# Substitutions in a minibinder against a Meloidogyne incognita peptidase

The binder covers an exposed β-strand edge, a neighboring patch of aromatic and aliphatic side chains, and parts of a helix and nearby loops. This surface belongs to the peptidase C1A papain C-terminal domain-containing protein of Meloidogyne incognita.

Target sequence, possibly one domain of the protein: MALTSVGTLGGEANIKSQLENGPVSAAFVVYEDFNAYTDGVYRHVTGKVKGGHAVVIVGYGTATCNGEKVPFWIIRNSWGPKWGKGGFFYIRRGKDECNIETRGIAYATPKI

Starting minibinder, 63 residues: MPLIEIEEIGDRYIVDAINIEEKDVIREVKRFLKEITGREFKKVRVVKKRDKKGKVYYRVYLR

Predicted starting complex, target first:
Amino acid sequence: MALTSVGTLGGEANIKSQLENGPVSAAFVVYEDFNAYTDGVYRHVTGKVKGGHAVVIVGYGTATCNGEKVPFWIIRNSWGPKWGKGGFFYIRRGKDECNIETRGIAYATPKI
Amino acid sequence: MPLIEIEEIGDRYIVDAINIEEKDVIREVKRFLKEITGREFKKVRVVKKRDKKGKVYYRVYLR
């Protein structure tokens, strides 16, 4: 039986490390242009702040488009399986996009 | 729960899977990709790897 604690340290490198222990809770600033997301790697470009939104980071990756590598987080949303990419979305990784790497980061770890 | 790192290159995927038993790798990776892409993958190849700390992970090539 393992004891569990809660960590809240953000940042790309620490989040990647913590994902080895399980999903990471996060939040991000939702802008109006997020409403149009259907696929691809989200990056805020236009529109006003709508608020904060809690999500779960489950993994990460890199997409290569036209020779360009675009790092991203794989995020589980809570808006049903027909939204986005099967209920998931990708958001830019490594730039603290919409504060995804700093806002509301939380994870459980064994204390041992 | 396995950690999945994905590289998307056109319609192909390279996936590094960690914290997973070899016997489960293909099933779990295909399930996850089906969930996020809606695709079934017919050609799958798995290579056992070790990172520089000696930890085993699996690199999965899917088309």

The binder's first strand pairs with the target edge through backbone hydrogen bonds, from Ile6 to target Tyr60 and Thr62, and from Glu8 to target Thr62 and Thr64. On the binder's helix, Phe32, Glu35 and Ile36 gather around target Phe88.

All structures and effects on binding described here are computed, not measured. Each variant is compared with its parent, the best design up to that point.

## Ile6 to Ala

Shortening Ile6 to Ala in the first strand is predicted to diminish binding. Besides pairing through its backbone, isoleucine rests against target Ile74. The variant cannot be placed reliably, which suggests that this hydrophobic contact helps seat the strand. Ile6 stays.

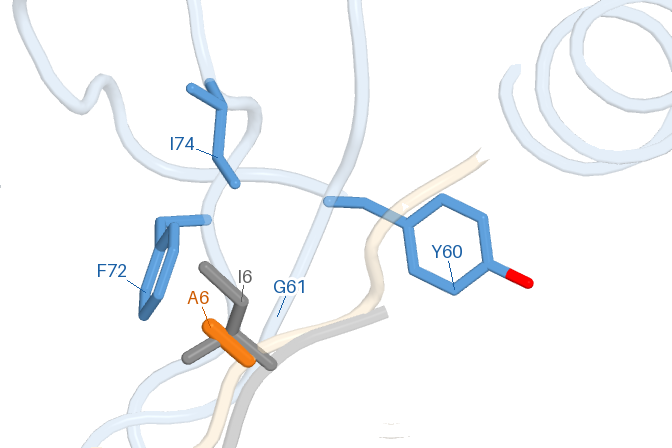
Binder Ile6 (gray) to Ala (orange), with target Tyr60, Gly61, Phe72 and Ile74 in blue. The close-ups each come from a single predicted structure, whose polar contacts are dashed; some don't hold up in repeat predictions, and the text doesn't count them.

## Glu7 to Gln

Next along the strand, Glu7 to Gln is computed to be favorable. Glutamate only grazes target Thr62, Thr64 and Lys69, and glutamine grazes just Thr62. These contacts do not explain why removing the charge helps. Gln7 is carried forward.

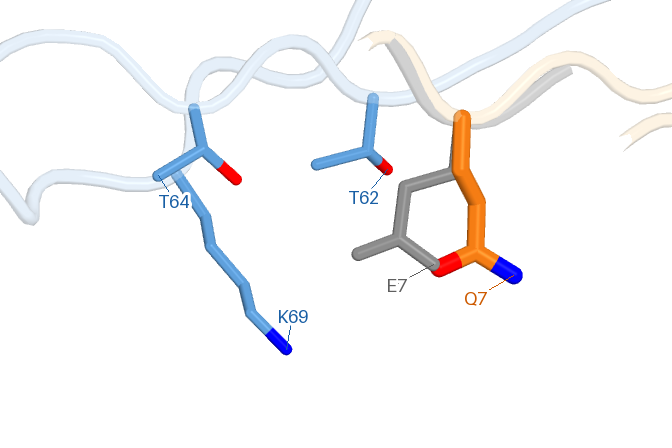
Glu7 to Gln, beside target Thr62, Thr64 and Lys69.

## Glu35 to Arg

Replacing the helix residue Glu35 with Arg is predicted to boost binding greatly. Arginine keeps the contact with target Phe88, and also lies against Gly86 and hydrogen-bonds to its backbone. Its long stem and donor-rich tip plausibly suit an aromatic ring beside an exposed loop backbone. Binder Met1 also gains contact with target Val58. This variant becomes the parent.

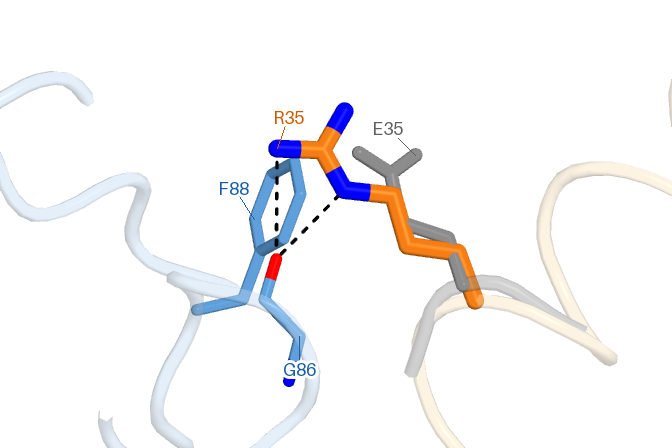
Glu35 to Arg, with target Gly86 and Phe88.

## Phe32 to Ile

On the same helix, Phe32 to Ile is computed to be strongly unfavorable. The parent's ring meets target Phe88, whereas isoleucine finds no lasting partner, probably because it lacks the reach and flat face. Binder Ile36 also loses a backbone hydrogen bond to target Lys85. Phe32 is retained.

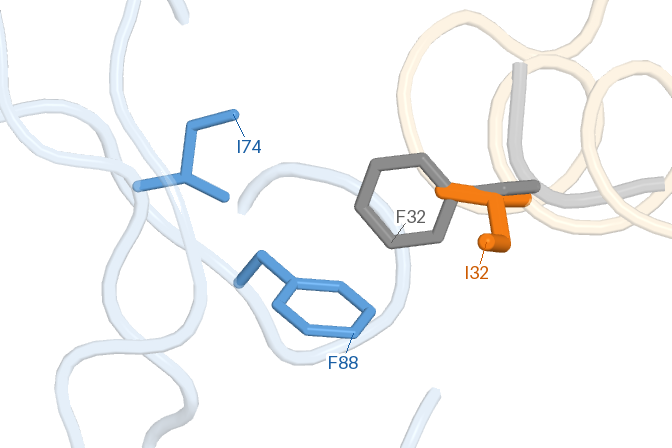
Phe32 to Ile, near target Ile74 and Phe88.

## Glu8 to Leu

Changing Glu8 to Leu in the first strand is predicted to diminish binding sharply. Backbone pairing and contact with target Ala63 survive, but packing against target Phe72 and Tyr90 disappears, as does the hydrogen bond to Tyr90. Binder Met1 also leaves target Val58. Although aromatic, this site appears to reward a polar tip, so Glu8 remains.

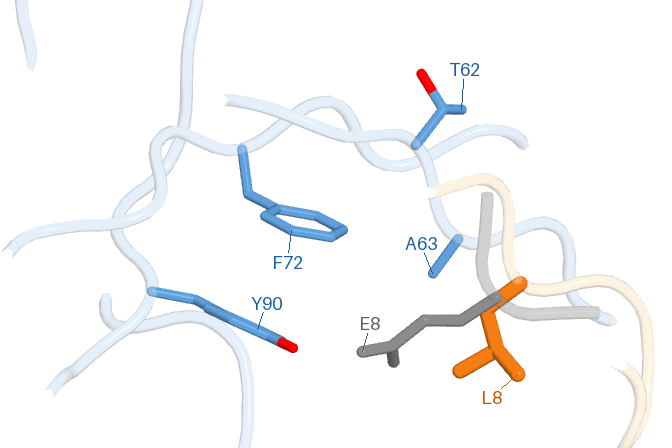
Glu8 to Leu, among target Thr62, Ala63, Phe72 and Tyr90.

## Leu3 to Phe

Near the start of the strand, Leu3 to Phe leaves predicted binding essentially unchanged. Either side chain only brushes target Val58 and Gly59, and a new contact between binder Ile9 and target Thr64 brings no evident benefit. The parent keeps Leu3.

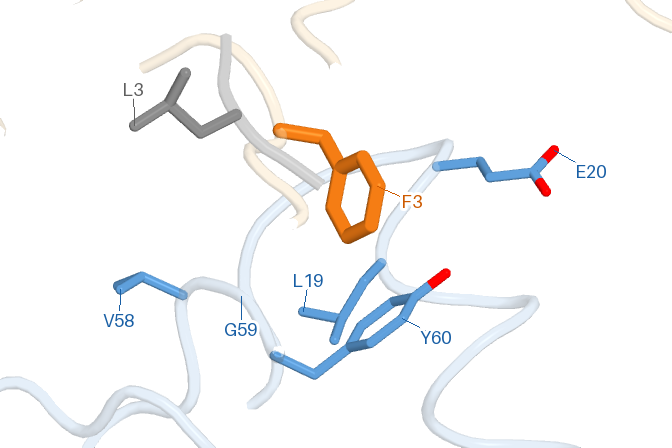
Leu3 to Phe, with target Leu19, Glu20, Val58, Gly59 and Tyr60.

## Glu5 to Pro

The substitution of Glu5 to Pro is computed to be highly unfavorable. Glutamate lies against target Tyr60, but with proline no dependable binding arrangement emerges. Proline restricts the backbone and lacks an amide hydrogen, so it probably distorts the pairing strand. It is not adopted.

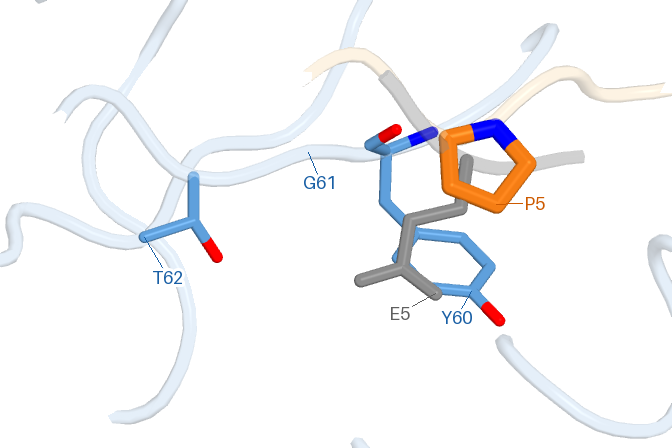
Glu5 to Pro, overlaid on the parent's pose, with target Tyr60, Gly61 and Thr62.

## Ile6 to Arg

Exchanging Ile6 for Arg is predicted to diminish binding severely. Isoleucine's contact with target Ile74 gives way to an uncertain placement of the whole binder. Alanine may be too small for this hydrophobic spot, and arginine too long and charged. The parent stands.

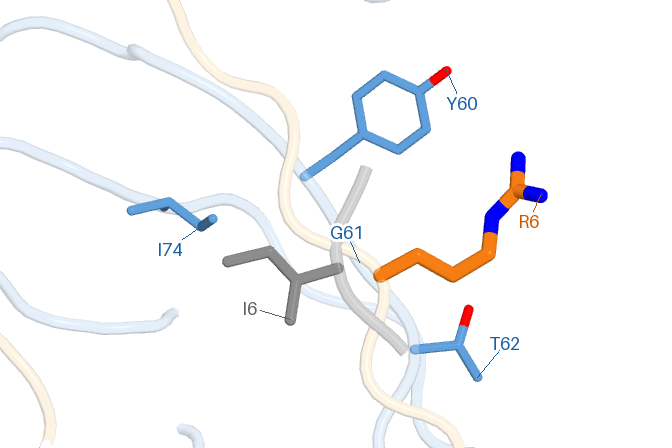
Ile6 to Arg, beside target Tyr60, Gly61, Thr62 and Ile74.

## Arg35 to Asn

Back on the helix, Arg35 to Asn is computed to be very unfavorable. Asparagine preserves both the hydrogen bond and the packing at target Gly86, but the shorter side chain loses Phe88. Binder Met1 loses target Val58 too. The hydrogen bond alone seems insufficient, and Arg35 stays.

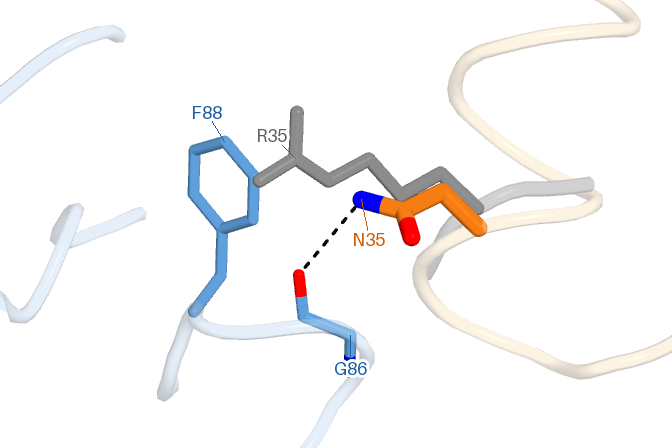
Arg35 to Asn, with target Gly86 and Phe88.

## Arg35 to Met

Putting Met in place of Arg35 is predicted to diminish binding. Methionine still reaches target Phe88 but has no side-chain donor, and it gives up both interactions with Gly86. The contact of binder Met1 with target Val58 also goes. A flexible nonpolar chain apparently does only part of arginine's job, and it is not kept.

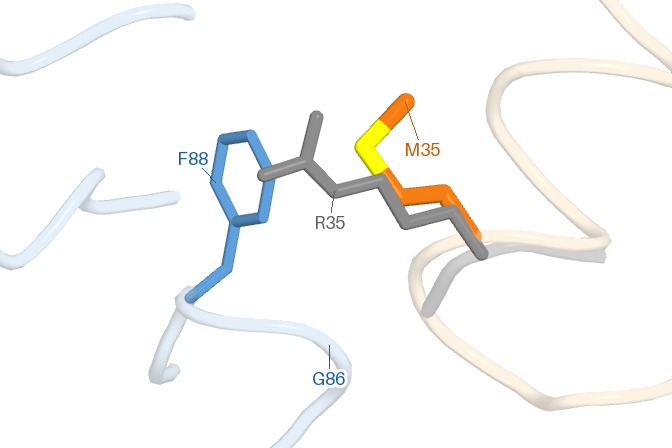
Arg35 to Met, near target Gly86 and Phe88.

## Arg35 to Leu

Arg35 to Leu is computed to be unfavorable. Leucine touches both target Gly86 and Phe88, as arginine does, but cannot donate the hydrogen bond. This suggests that the bond adds something beyond packing. The parent is unchanged.

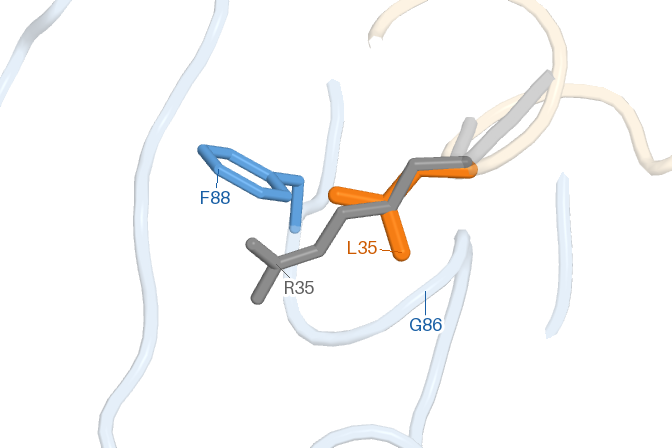
Arg35 to Leu, beside target Gly86 and Phe88.

## Glu5 to Gln

In the pairing strand, Glu5 to Gln is computed to be roughly neutral. Glutamine stays against target Tyr60 and adds a hydrogen bond to it, while binder Ile18 loses contact with target Glu20. The two changes may offset each other. Glu5 remains.

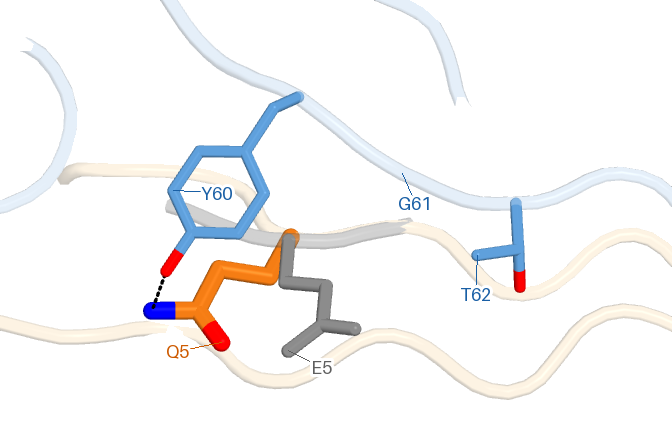
Glu5 to Gln, with target Tyr60, Gly61 and Thr62.

## Phe32 to Tyr

Phe32 to Tyr, which adds a hydroxyl to the ring, is predicted to diminish binding greatly. The ring now meets target Ile74 instead of Phe88, and binder Met1 parts from target Val58. Both replacements at position 32 lose Phe88, suggesting that this particular fit matters more than simply being hydrophobic or aromatic. Phe32 stays.

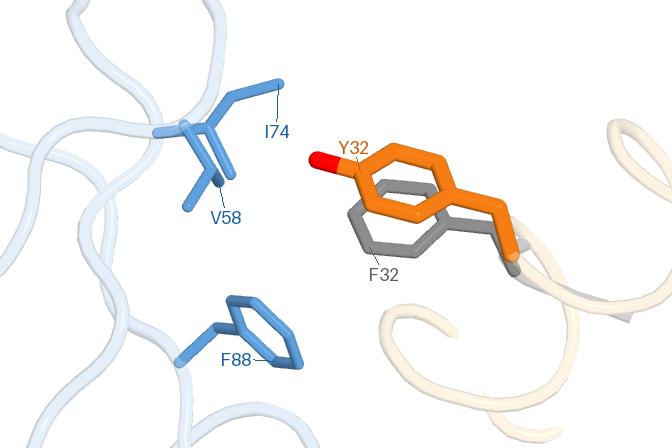
Phe32 to Tyr, among target Val58, Ile74 and Phe88.

## Arg35 to His

Replacing Arg35 with His is computed to be strongly unfavorable. Histidine retains the hydrogen bond to target Gly86 and the packing against Gly86 and Phe88, so its own contacts do not explain the result. Neighboring binder Ile36 loses its backbone hydrogen bond to target Lys85, perhaps because the shorter, stiffer side chain shifts the helix. Arg35 is retained.

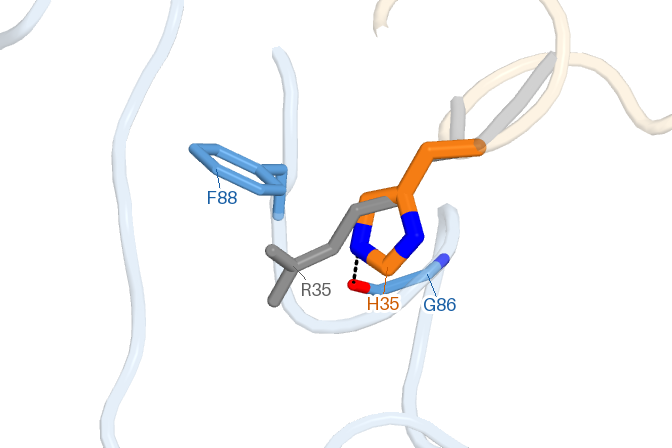
Arg35 to His, with target Gly86 and Phe88.

## Gly10 to Tyr

In the loop after the first strand, Gly10 to Tyr is predicted to diminish binding sharply. Glycine makes only glancing contact with target Thr64, yet the variant has no well-defined position on the target. The turn may need glycine's small size or backbone freedom. Gly10 remains.

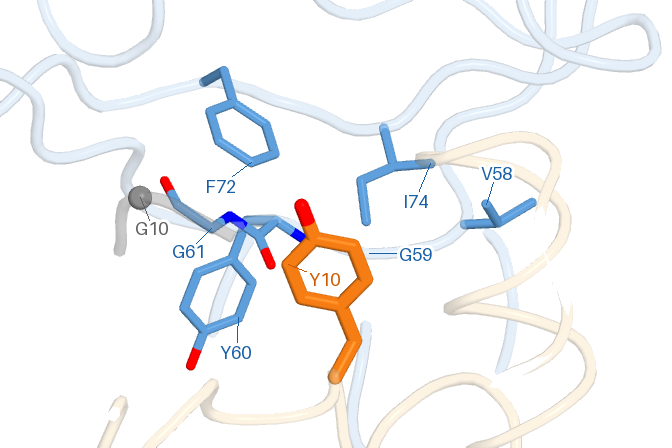
Gly10 to Tyr, overlaid on the parent's pose, with target Val58 through Gly61, Phe72 and Ile74.

## Ile4 to Phe

Changing Ile4 to Phe in the first strand is predicted to boost binding. Both residues make the same backbone hydrogen bond with target Tyr60, so the contacts leave the gain unexplained. An effect on how the binder holds its own strand is possible. Phe4 is carried forward.

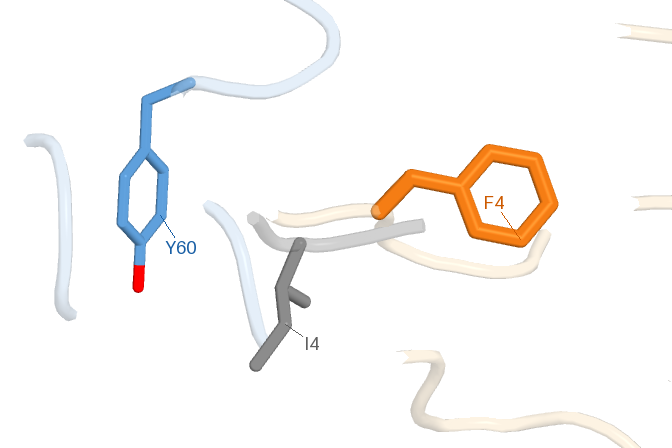
Ile4 to Phe, beside target Tyr60.

## The design with Phe4, Gln7 and Arg35

The best design overall combines Ile4 to Phe, Glu7 to Gln and Glu35 to Arg. It is predicted to bind far better than the starting design, and its interface is modelled with confidence.

Final sequence: MPLFEIQEIGDRYIVDAINIEEKDVIREVKRFLKRITGREFKKVRVVKKRDKKGKVYYRVYLR

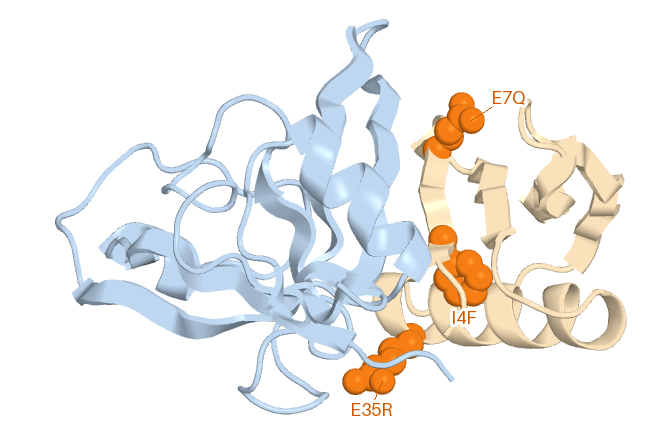
The final complex, with the target in pale blue, the binder in pale orange, and the Phe4, Gln7 and Arg35 side chains as orange spheres.

## What this target wants from a binder

The predictions favor a regular strand whose positions 4, 6 and 8 pair with the backbone of target Tyr60, Thr62 and Thr64. Position 6 does best with a substantial hydrophobic side chain against target Ile74, and position 8 with a polar group that reaches target Tyr90. Phe4 and Gln7 are preferred for unclear reasons, while Phe at 3 and Gln at 5 are tolerated.

On the helix, the predictions favor phenylalanine at 32 against target Phe88, with Ile36 alongside. Position 35 suits a long hydrogen-bond donor that spans target Phe88 and the Gly86 backbone, and arginine outperforms Glu, Asn, Met, Leu and His there.

The predictions argue against proline at 5, a tiny or charged residue at 6, leucine at 8, a bulky replacement for Gly10, and changes at 32 that give up target Phe88.